The target is the FAD assembly factor SdhE from an Alphaproteobacteria bacterium.

Target sequence: MNTAHSEDVESRRKRLRFRSHYRGMKEMDLLMGSFAVSHIDEFGHEQLDFYEALLDADDLDVWSWITGKPAPNDFDTPVLQMIRDFKFYEHNN

Starting minibinder: GMSKVERAIELLRSRLRELAEEAKLSDEQREDFEYKLEIFQKLGLEIAADTDDNELLFEMMKDFMYFMAKKFGLNPEKVEEYIEEIKKVLQ

The predicted pose of the binder on its target:
Amino acid sequence: MNTAHSEDVESRRKRLRFRSHYRGMKEMDLLMGSFAVSHIDEFGHEQLDFYEALLDADDLDVWSWITGKPAPNDFDTPVLQMIRDFKFYEHNN
Amino acid sequence: GMSKVERAIELLRSRLRELAEEAKLSDEQREDFEYKLEIFQKLGLEIAADTDDNELLFEMMKDFMYFMAKKFGLNPEKVEEYIEEIKKVLQ
């Protein structure tokens, strides 16, 4: 048993999907909520670790990283890039 | 009657509003506060309809209480007290 992730992955997905809807300013809440609905069921514990770190970070910092500014190394992960790509897709459709 | 989860959500909403009154939020803050309460209630009830896992539901309510306390400057000692009240309702 991996004690570092005692919460099972399905429960973790549900909990973090829920948090995606109220963790920031309204534009961030809408983006992250929609992203989570579309993608969080694909995530294992490692991706959820990165995603949870983004949900815990400052909203304005995260928004800046999504919309064009470089992210610090700790946040420069494939999950951040998925969110950037998701926002780009919604903007052009 | 109201389920344990419905009672816990109503308790959570009532306690957060009490703390918001004490925090004397601006009109803009109060509008955002109420919006987040409505989102929480809607999503919380949807999740509760899908699961009987009260431990998961409690963790979600606890996360939300801490988030609201930080965002709106609510009294942290009372937030801890109210989290324990919610836990007892779900037990």

All structures and effects on binding described here come from computer prediction, and none from laboratory measurement.

## Mutant 1

Problem: What happens when the starting binder, the initial reference, takes K36→Y and L43→M in its second helix?

Solution: The pair is predicted to be tolerated, with no clear gain. Binder K36 hydrogen-bonds to the backbone of target G24 and forms a salt bridge with D29. Tyrosine instead rests against target Y22 and G24 and hydrogen-bonds to D29, while binder K71 takes over the backbone bond. M43, like leucine, touches target F18 and H21. The exchanges may roughly cancel, and the reference is unchanged.

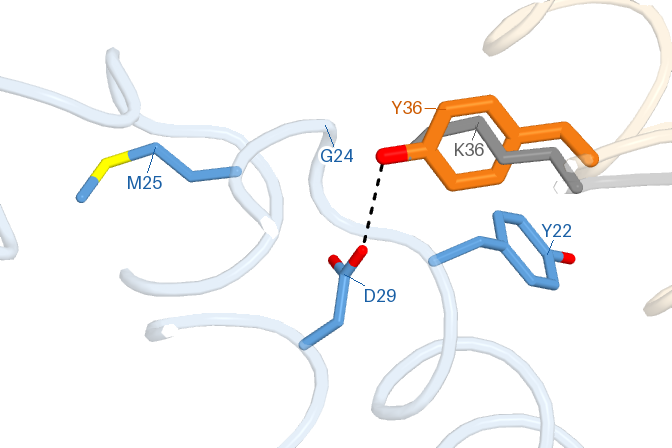
K36→Y near target Y22, G24 and D29, with the old side chain gray, the new one orange and target residues blue. Throughout, dashed lines are the polar contacts of just the one model drawn; the text counts only contacts that most of the models share.

## Mutant 2

Problem: What does L43→M do alone?

Solution: Predicted binding stays about the same. Methionine is more flexible than leucine but similarly hydrophobic, and it covers the same target rings, F18 and H21. The substitution is not kept.

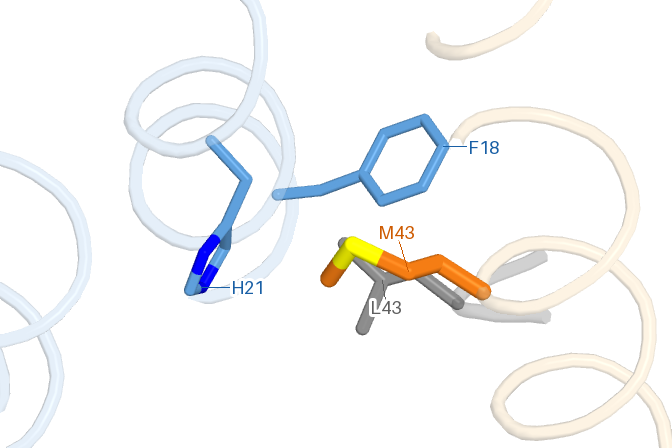
L43→M beside target F18 and H21.

## Mutant 3

Problem: D32→E and K36→R both preserve charge in binder helix 2. How does the complex respond?

Solution: Together they are predicted to impair binding, and both are dropped. In the reference, binder D32 only grazes target K26, while K36 engages G24 and D29. The mutant cannot be placed reliably on the target, so its contacts are unknown and neither substitution can be singled out. Preserving charge is no guarantee of preserving fit.

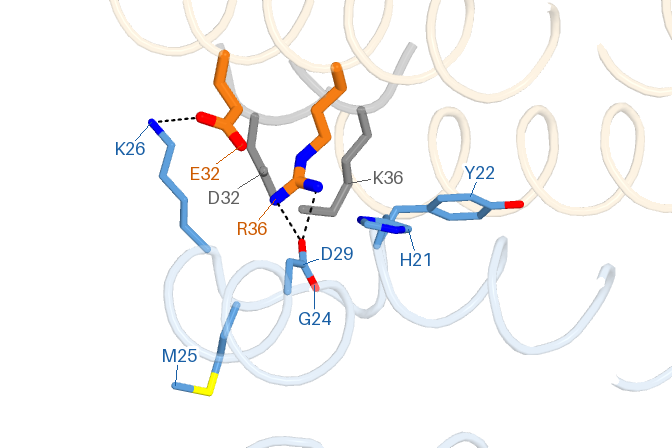
D32→E and K36→R with target G24, K26 and D29.

## Mutant 4

Problem: What follows from I47→W, which puts a much larger side chain on binder helix 2?

Solution: Tryptophan is predicted to be tolerated, without benefit. Isoleucine touches target F18, whereas the indole ring lies against target K14, whose long side chain offers some nonpolar surface. One contact seems simply to replace another, and the reference keeps I47.

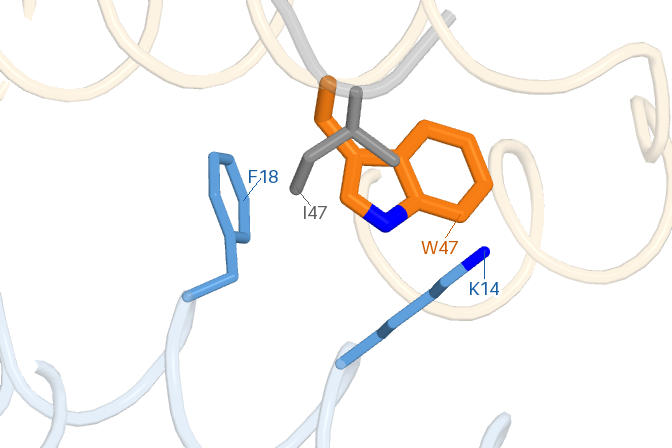
I47→W with target K14 and F18.

## Mutant 5

Problem: How does the binder fare with L43→F in helix 2 and F67→H in helix 3?

Solution: The combination is predicted to be neutral and is not adopted. F43 meets target F18 and H21, as leucine does. H67 retains phenylalanine's contacts with target Y22 and R23 and adds a hydrogen bond to the Y22 backbone. Histidine's flat ring may stand in for the phenyl ring, though opposing effects of the two substitutions cannot be excluded.

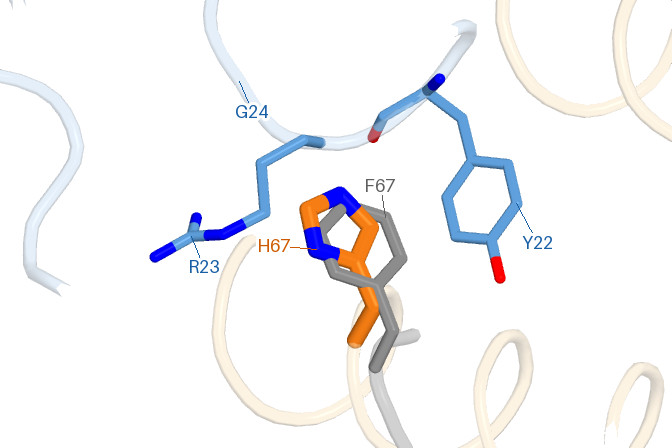
F67→H with target Y22, R23 and G24.

## Mutant 6

Problem: Does moving the side-chain branch with L43→I matter?

Solution: Little change in binding is predicted. Binder I43 still sits against target F18 and H21, suggesting that this patch accepts several hydrophobic shapes. Leucine stays in the reference.

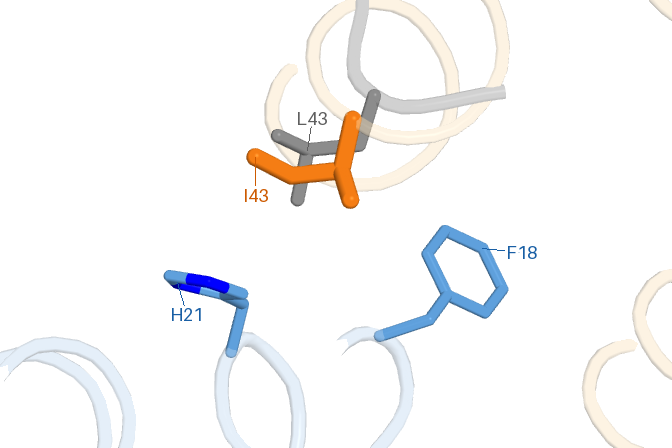
L43→I beside target F18 and H21.

## Mutant 7

Problem: D63→E lengthens an acidic side chain on binder helix 3 by one methylene group. What is the effect?

Solution: It is predicted to improve binding. Aspartate forms a salt bridge with target R15 and touches R19. Glutamate gives up the R19 contact but lies along R15 while keeping the bridge. Its extra reach plausibly allows charge pairing and close packing with the same arginine. This mutant becomes the reference.

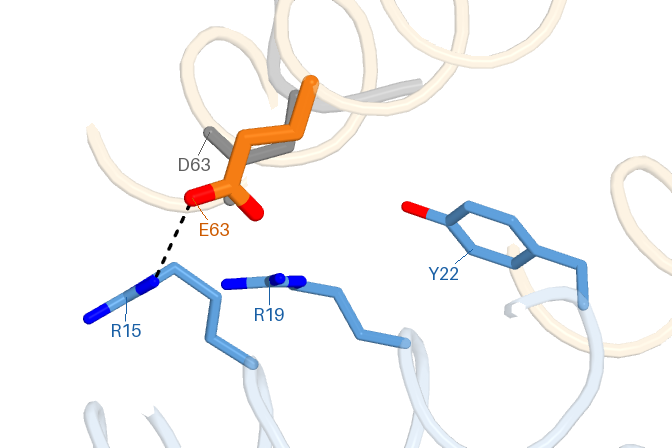
D63→E with target R15 and R19.

## Mutant 8

Problem: What if the same binder position is shortened with E63→A?

Solution: Alanine is predicted to destabilize the complex severely, and no trustworthy bound arrangement emerges. A methyl group cannot supply glutamate's salt bridge to target R15 and offers far less surface. Since alanine suits helices well, the missing interaction is a likelier cause than a disrupted helix. E63 is retained.

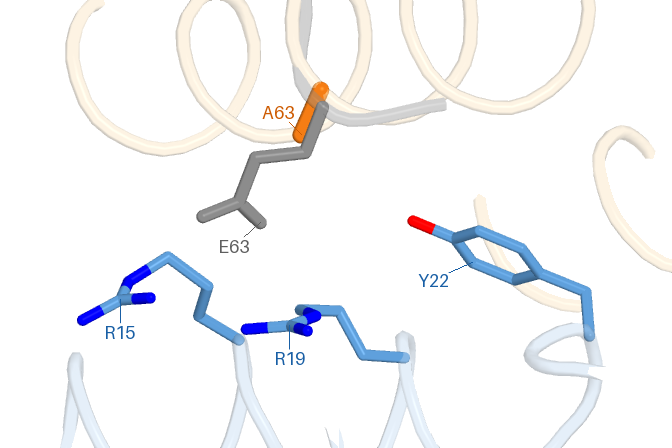
E63→A with target R15 and R19.

## Mutant 9

Problem: In binder helix 2, I39→V shrinks one side chain and L43→F enlarges another. What results?

Solution: The pair is predicted to be advantageous, and both enter the reference. V39 touches target H21, and F43 touches F18 and H21, just as their predecessors do, so the contacts do not explain the gain. A smaller neighbour one turn away may give the phenyl ring room to settle, but neither substitution is tested alone.

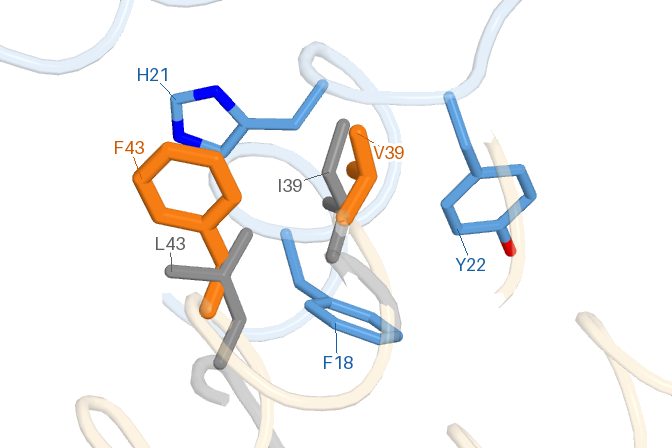
I39→V and L43→F with target F18, H21 and Y22.

## Mutant 10

Problem: How does F67→V, exchanging a ring for a small branched group in binder helix 3, affect the complex?

Solution: Valine is predicted to be highly damaging and is discarded. It still touches target Y22 and R23, and binder E63 even gains contact with target R19. The identity of the partners therefore does not explain the loss. Valine probably covers them less fully than a flat ring does, and it is also less suited to a helix.

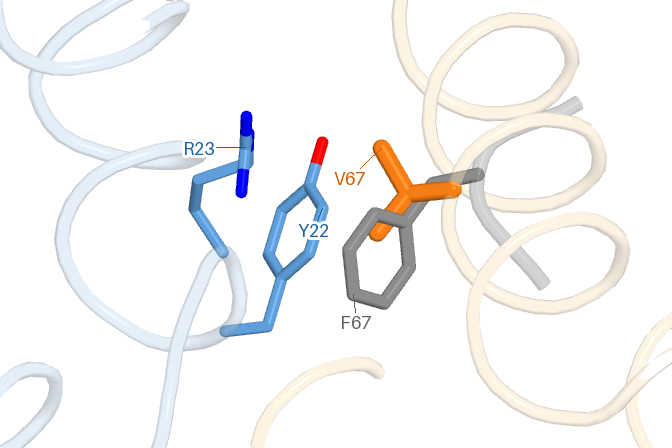
F67→V beside target Y22 and R23.

## Mutant 11

Problem: What comes of replacing two binder rings with aliphatic chains, F43→M and F67→L?

Solution: Binding is predicted to be strongly impaired, so the reference stands. M43 keeps target F18 and H21, but L67 holds only Y22 and loses R23. Farther away, binder D50 loses its salt bridge to target K14, and binder L56 leaves target S11. Methionine's earlier tolerance at 43 and the valine result at 67 cast suspicion on F67→L, without isolating it.

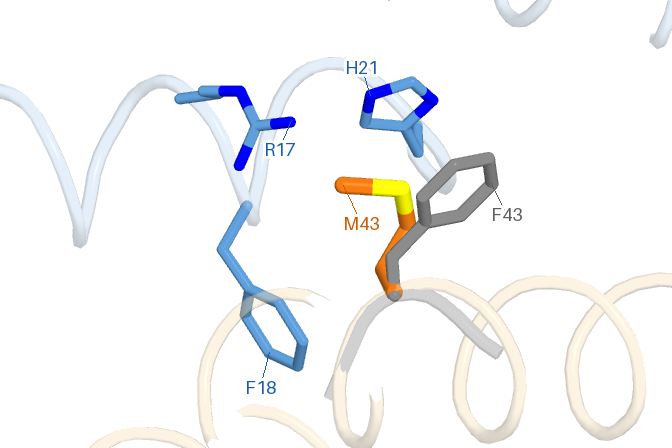
F43→M with target R17, F18 and H21.

## Mutant 12

Problem: L56→G removes a side chain from binder helix 3. How does the design respond?

Solution: This is predicted to destabilize the complex greatly. Leucine nestles against target S11 and K14, whereas glycine makes no lasting contact. Binder E63 also trades its packing on target R15 for R19, and binder K36 gains target Y22. Lost nonpolar surface and a more flexible helix could both contribute. L56 stays.

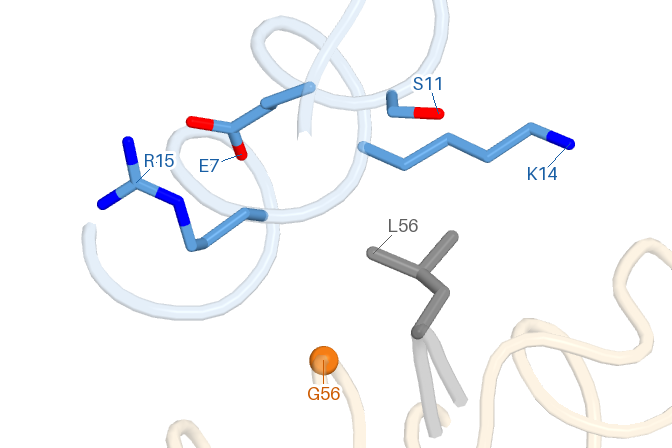
L56→G with target S11, K14 and R15.

## Mutant 13

Problem: What happens when binder helices 2 and 3 each gain a positive charge, through I47→R and E63→K?

Solution: The pair is predicted to be severely damaging, leaving no dependable model of the complex. In the reference, I47 contacts target F18 and E63 pairs with target R15. Lysine at 63 would face a like charge, and arginine at 47 would approach an already basic surface. Repulsion is plausible, though the blame cannot be divided. Neither is kept.

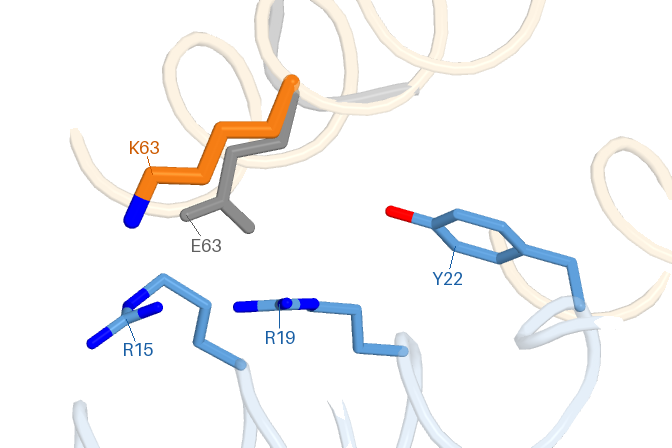
E63→K, laid onto the earlier design's pose, with target R15 and R19.

## Mutant 14

Problem: How do D50→E in binder helix 2 and F64→L in helix 3 fare together?

Solution: They are predicted to impair binding, and the reference is unchanged. The longer acid at 50 switches its salt bridge from target K14 to R17. L64 still touches target Y22, and binder F40 gains packing and a backbone hydrogen bond with that tyrosine. These added contacts do not translate into a gain, and this mutant alone cannot show which substitution is costly.

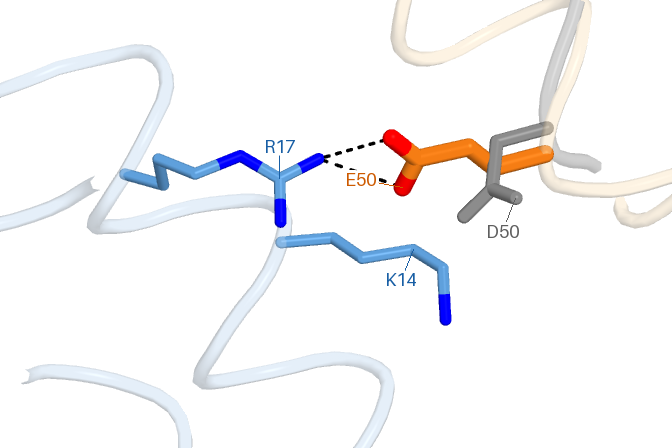
D50→E with target K14 and R17.

## Mutant 15

Problem: F64→Y and F67→Q make binder helix 3 more polar. What is the outcome?

Solution: A large loss of binding is predicted, and both are dropped. Y64 remains against target Y22, while Q67 touches Y22 but loses R23. Binder E63 adds a salt bridge to target R19, evidently without compensating. The result fits a preference for a ring at 67, although the new hydroxyl at 64 could also be unfavorable.

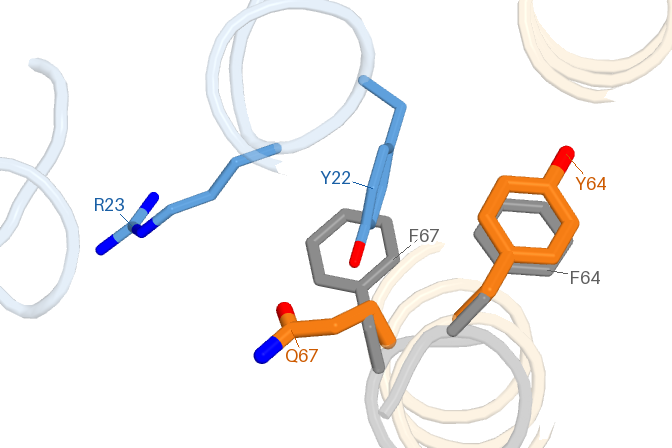
F64→Y and F67→Q with target Y22 and R23.

## Mutant 16

Problem: What do F43→E in binder helix 2 and F64→I in helix 3 bring?

Solution: They are predicted to destabilize the complex substantially and are not adopted. E43 still touches target F18 and H21, and both it and binder E46 form salt bridges with target R17. I64 keeps target Y22. However, binder Y35, K36 and M60 lose contact with target K26, G24 and R15, respectively. Placing a charge against F18 may be costly, as may removing the ring at 64.

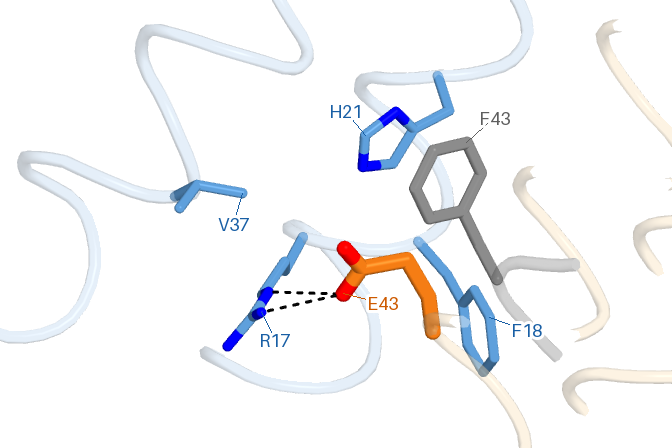
F43→E with target R17, F18 and H21.

## Mutant 17

Problem: What does F64→L do by itself?

Solution: It is predicted to impair binding, so F64 stays. Both binder side chains touch target Y22, but leucine presumably matches the tyrosine less well than another aromatic ring does. This substitution could account for the decline in mutant 14 without any harm from D50→E.

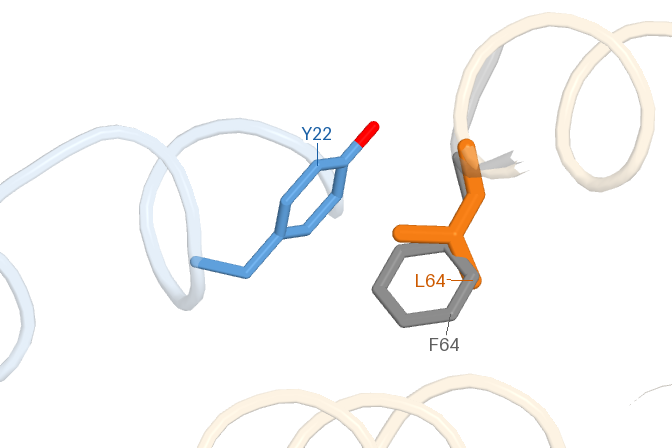
F64→L beside target Y22.

## Mutant 18

Problem: How does the reference respond to F40→M and D50→E, both in binder helix 2?

Solution: The pair is predicted to stabilize the complex, and both are carried forward. M40 preserves phenylalanine's contact with target F18, perhaps molding around the ring more readily. E50 again exchanges the salt bridge with target K14 for one with R17. Either substitution, or their combination, could supply the gain.

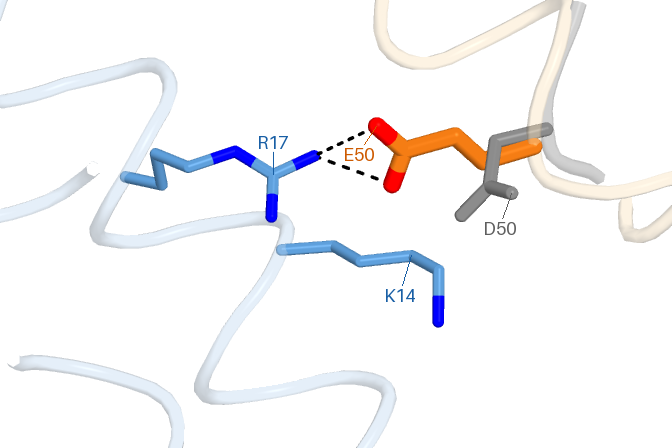
D50→E with target K14 and R17.

## What the predictions favor

Mutant 18 is the best design overall. It carries I39→V, F40→M, L43→F, D50→E and D63→E, has a confidently modelled interface, and is predicted to bind far better than the starting binder.

Final sequence: GMSKVERAIELLRSRLRELAEEAKLSDEQREDFEYKLEVMQKFGLEIAAETDDNELLFEMMKEFMYFMAKKFGLNPEKVEEYIEEIKKVLQ

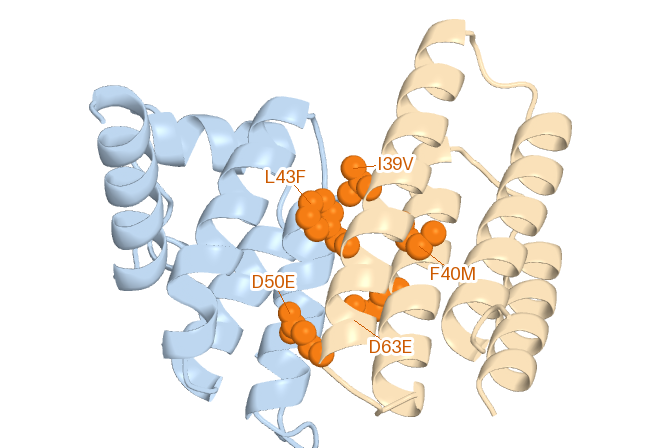
The final complex, with the target pale blue, the binder pale orange and side chains that differ from the start as orange spheres.

The predictions favor hydrophobic cover for the target's exposed rings. Binder M40, F43 and M60 surround target F18, with V39 and F43 against H21. Position 43 accepts several nonpolar shapes, and phenylalanine does well there alongside V39. Target Y22 and R23 appear more selective, favoring phenylalanine at binder 64 and a flat ring at 67, where histidine is tolerated in one pairing.

Around this patch, the target's arginines favor acidic partners. Binder E63 pairs with R15, outperforming aspartate despite lying near target E52, and E50 pairs with R17, though its separate value is unknown. At one end of the interface, binder L56 covers target S11 and K14, with I47 and T51 also against K14. At the other, binder Y35 meets target K26, and K36 engages G24 and D29.

The predictions argue against stripping the side chain from binder 56 or 63 and against replacing the rings at 64 or 67 with aliphatic groups. With less certainty, because these substitutions come in pairs, they also disfavor positive charges at 47 and 63, an acid at 43, glutamine at 67, and D32→E combined with K36→R.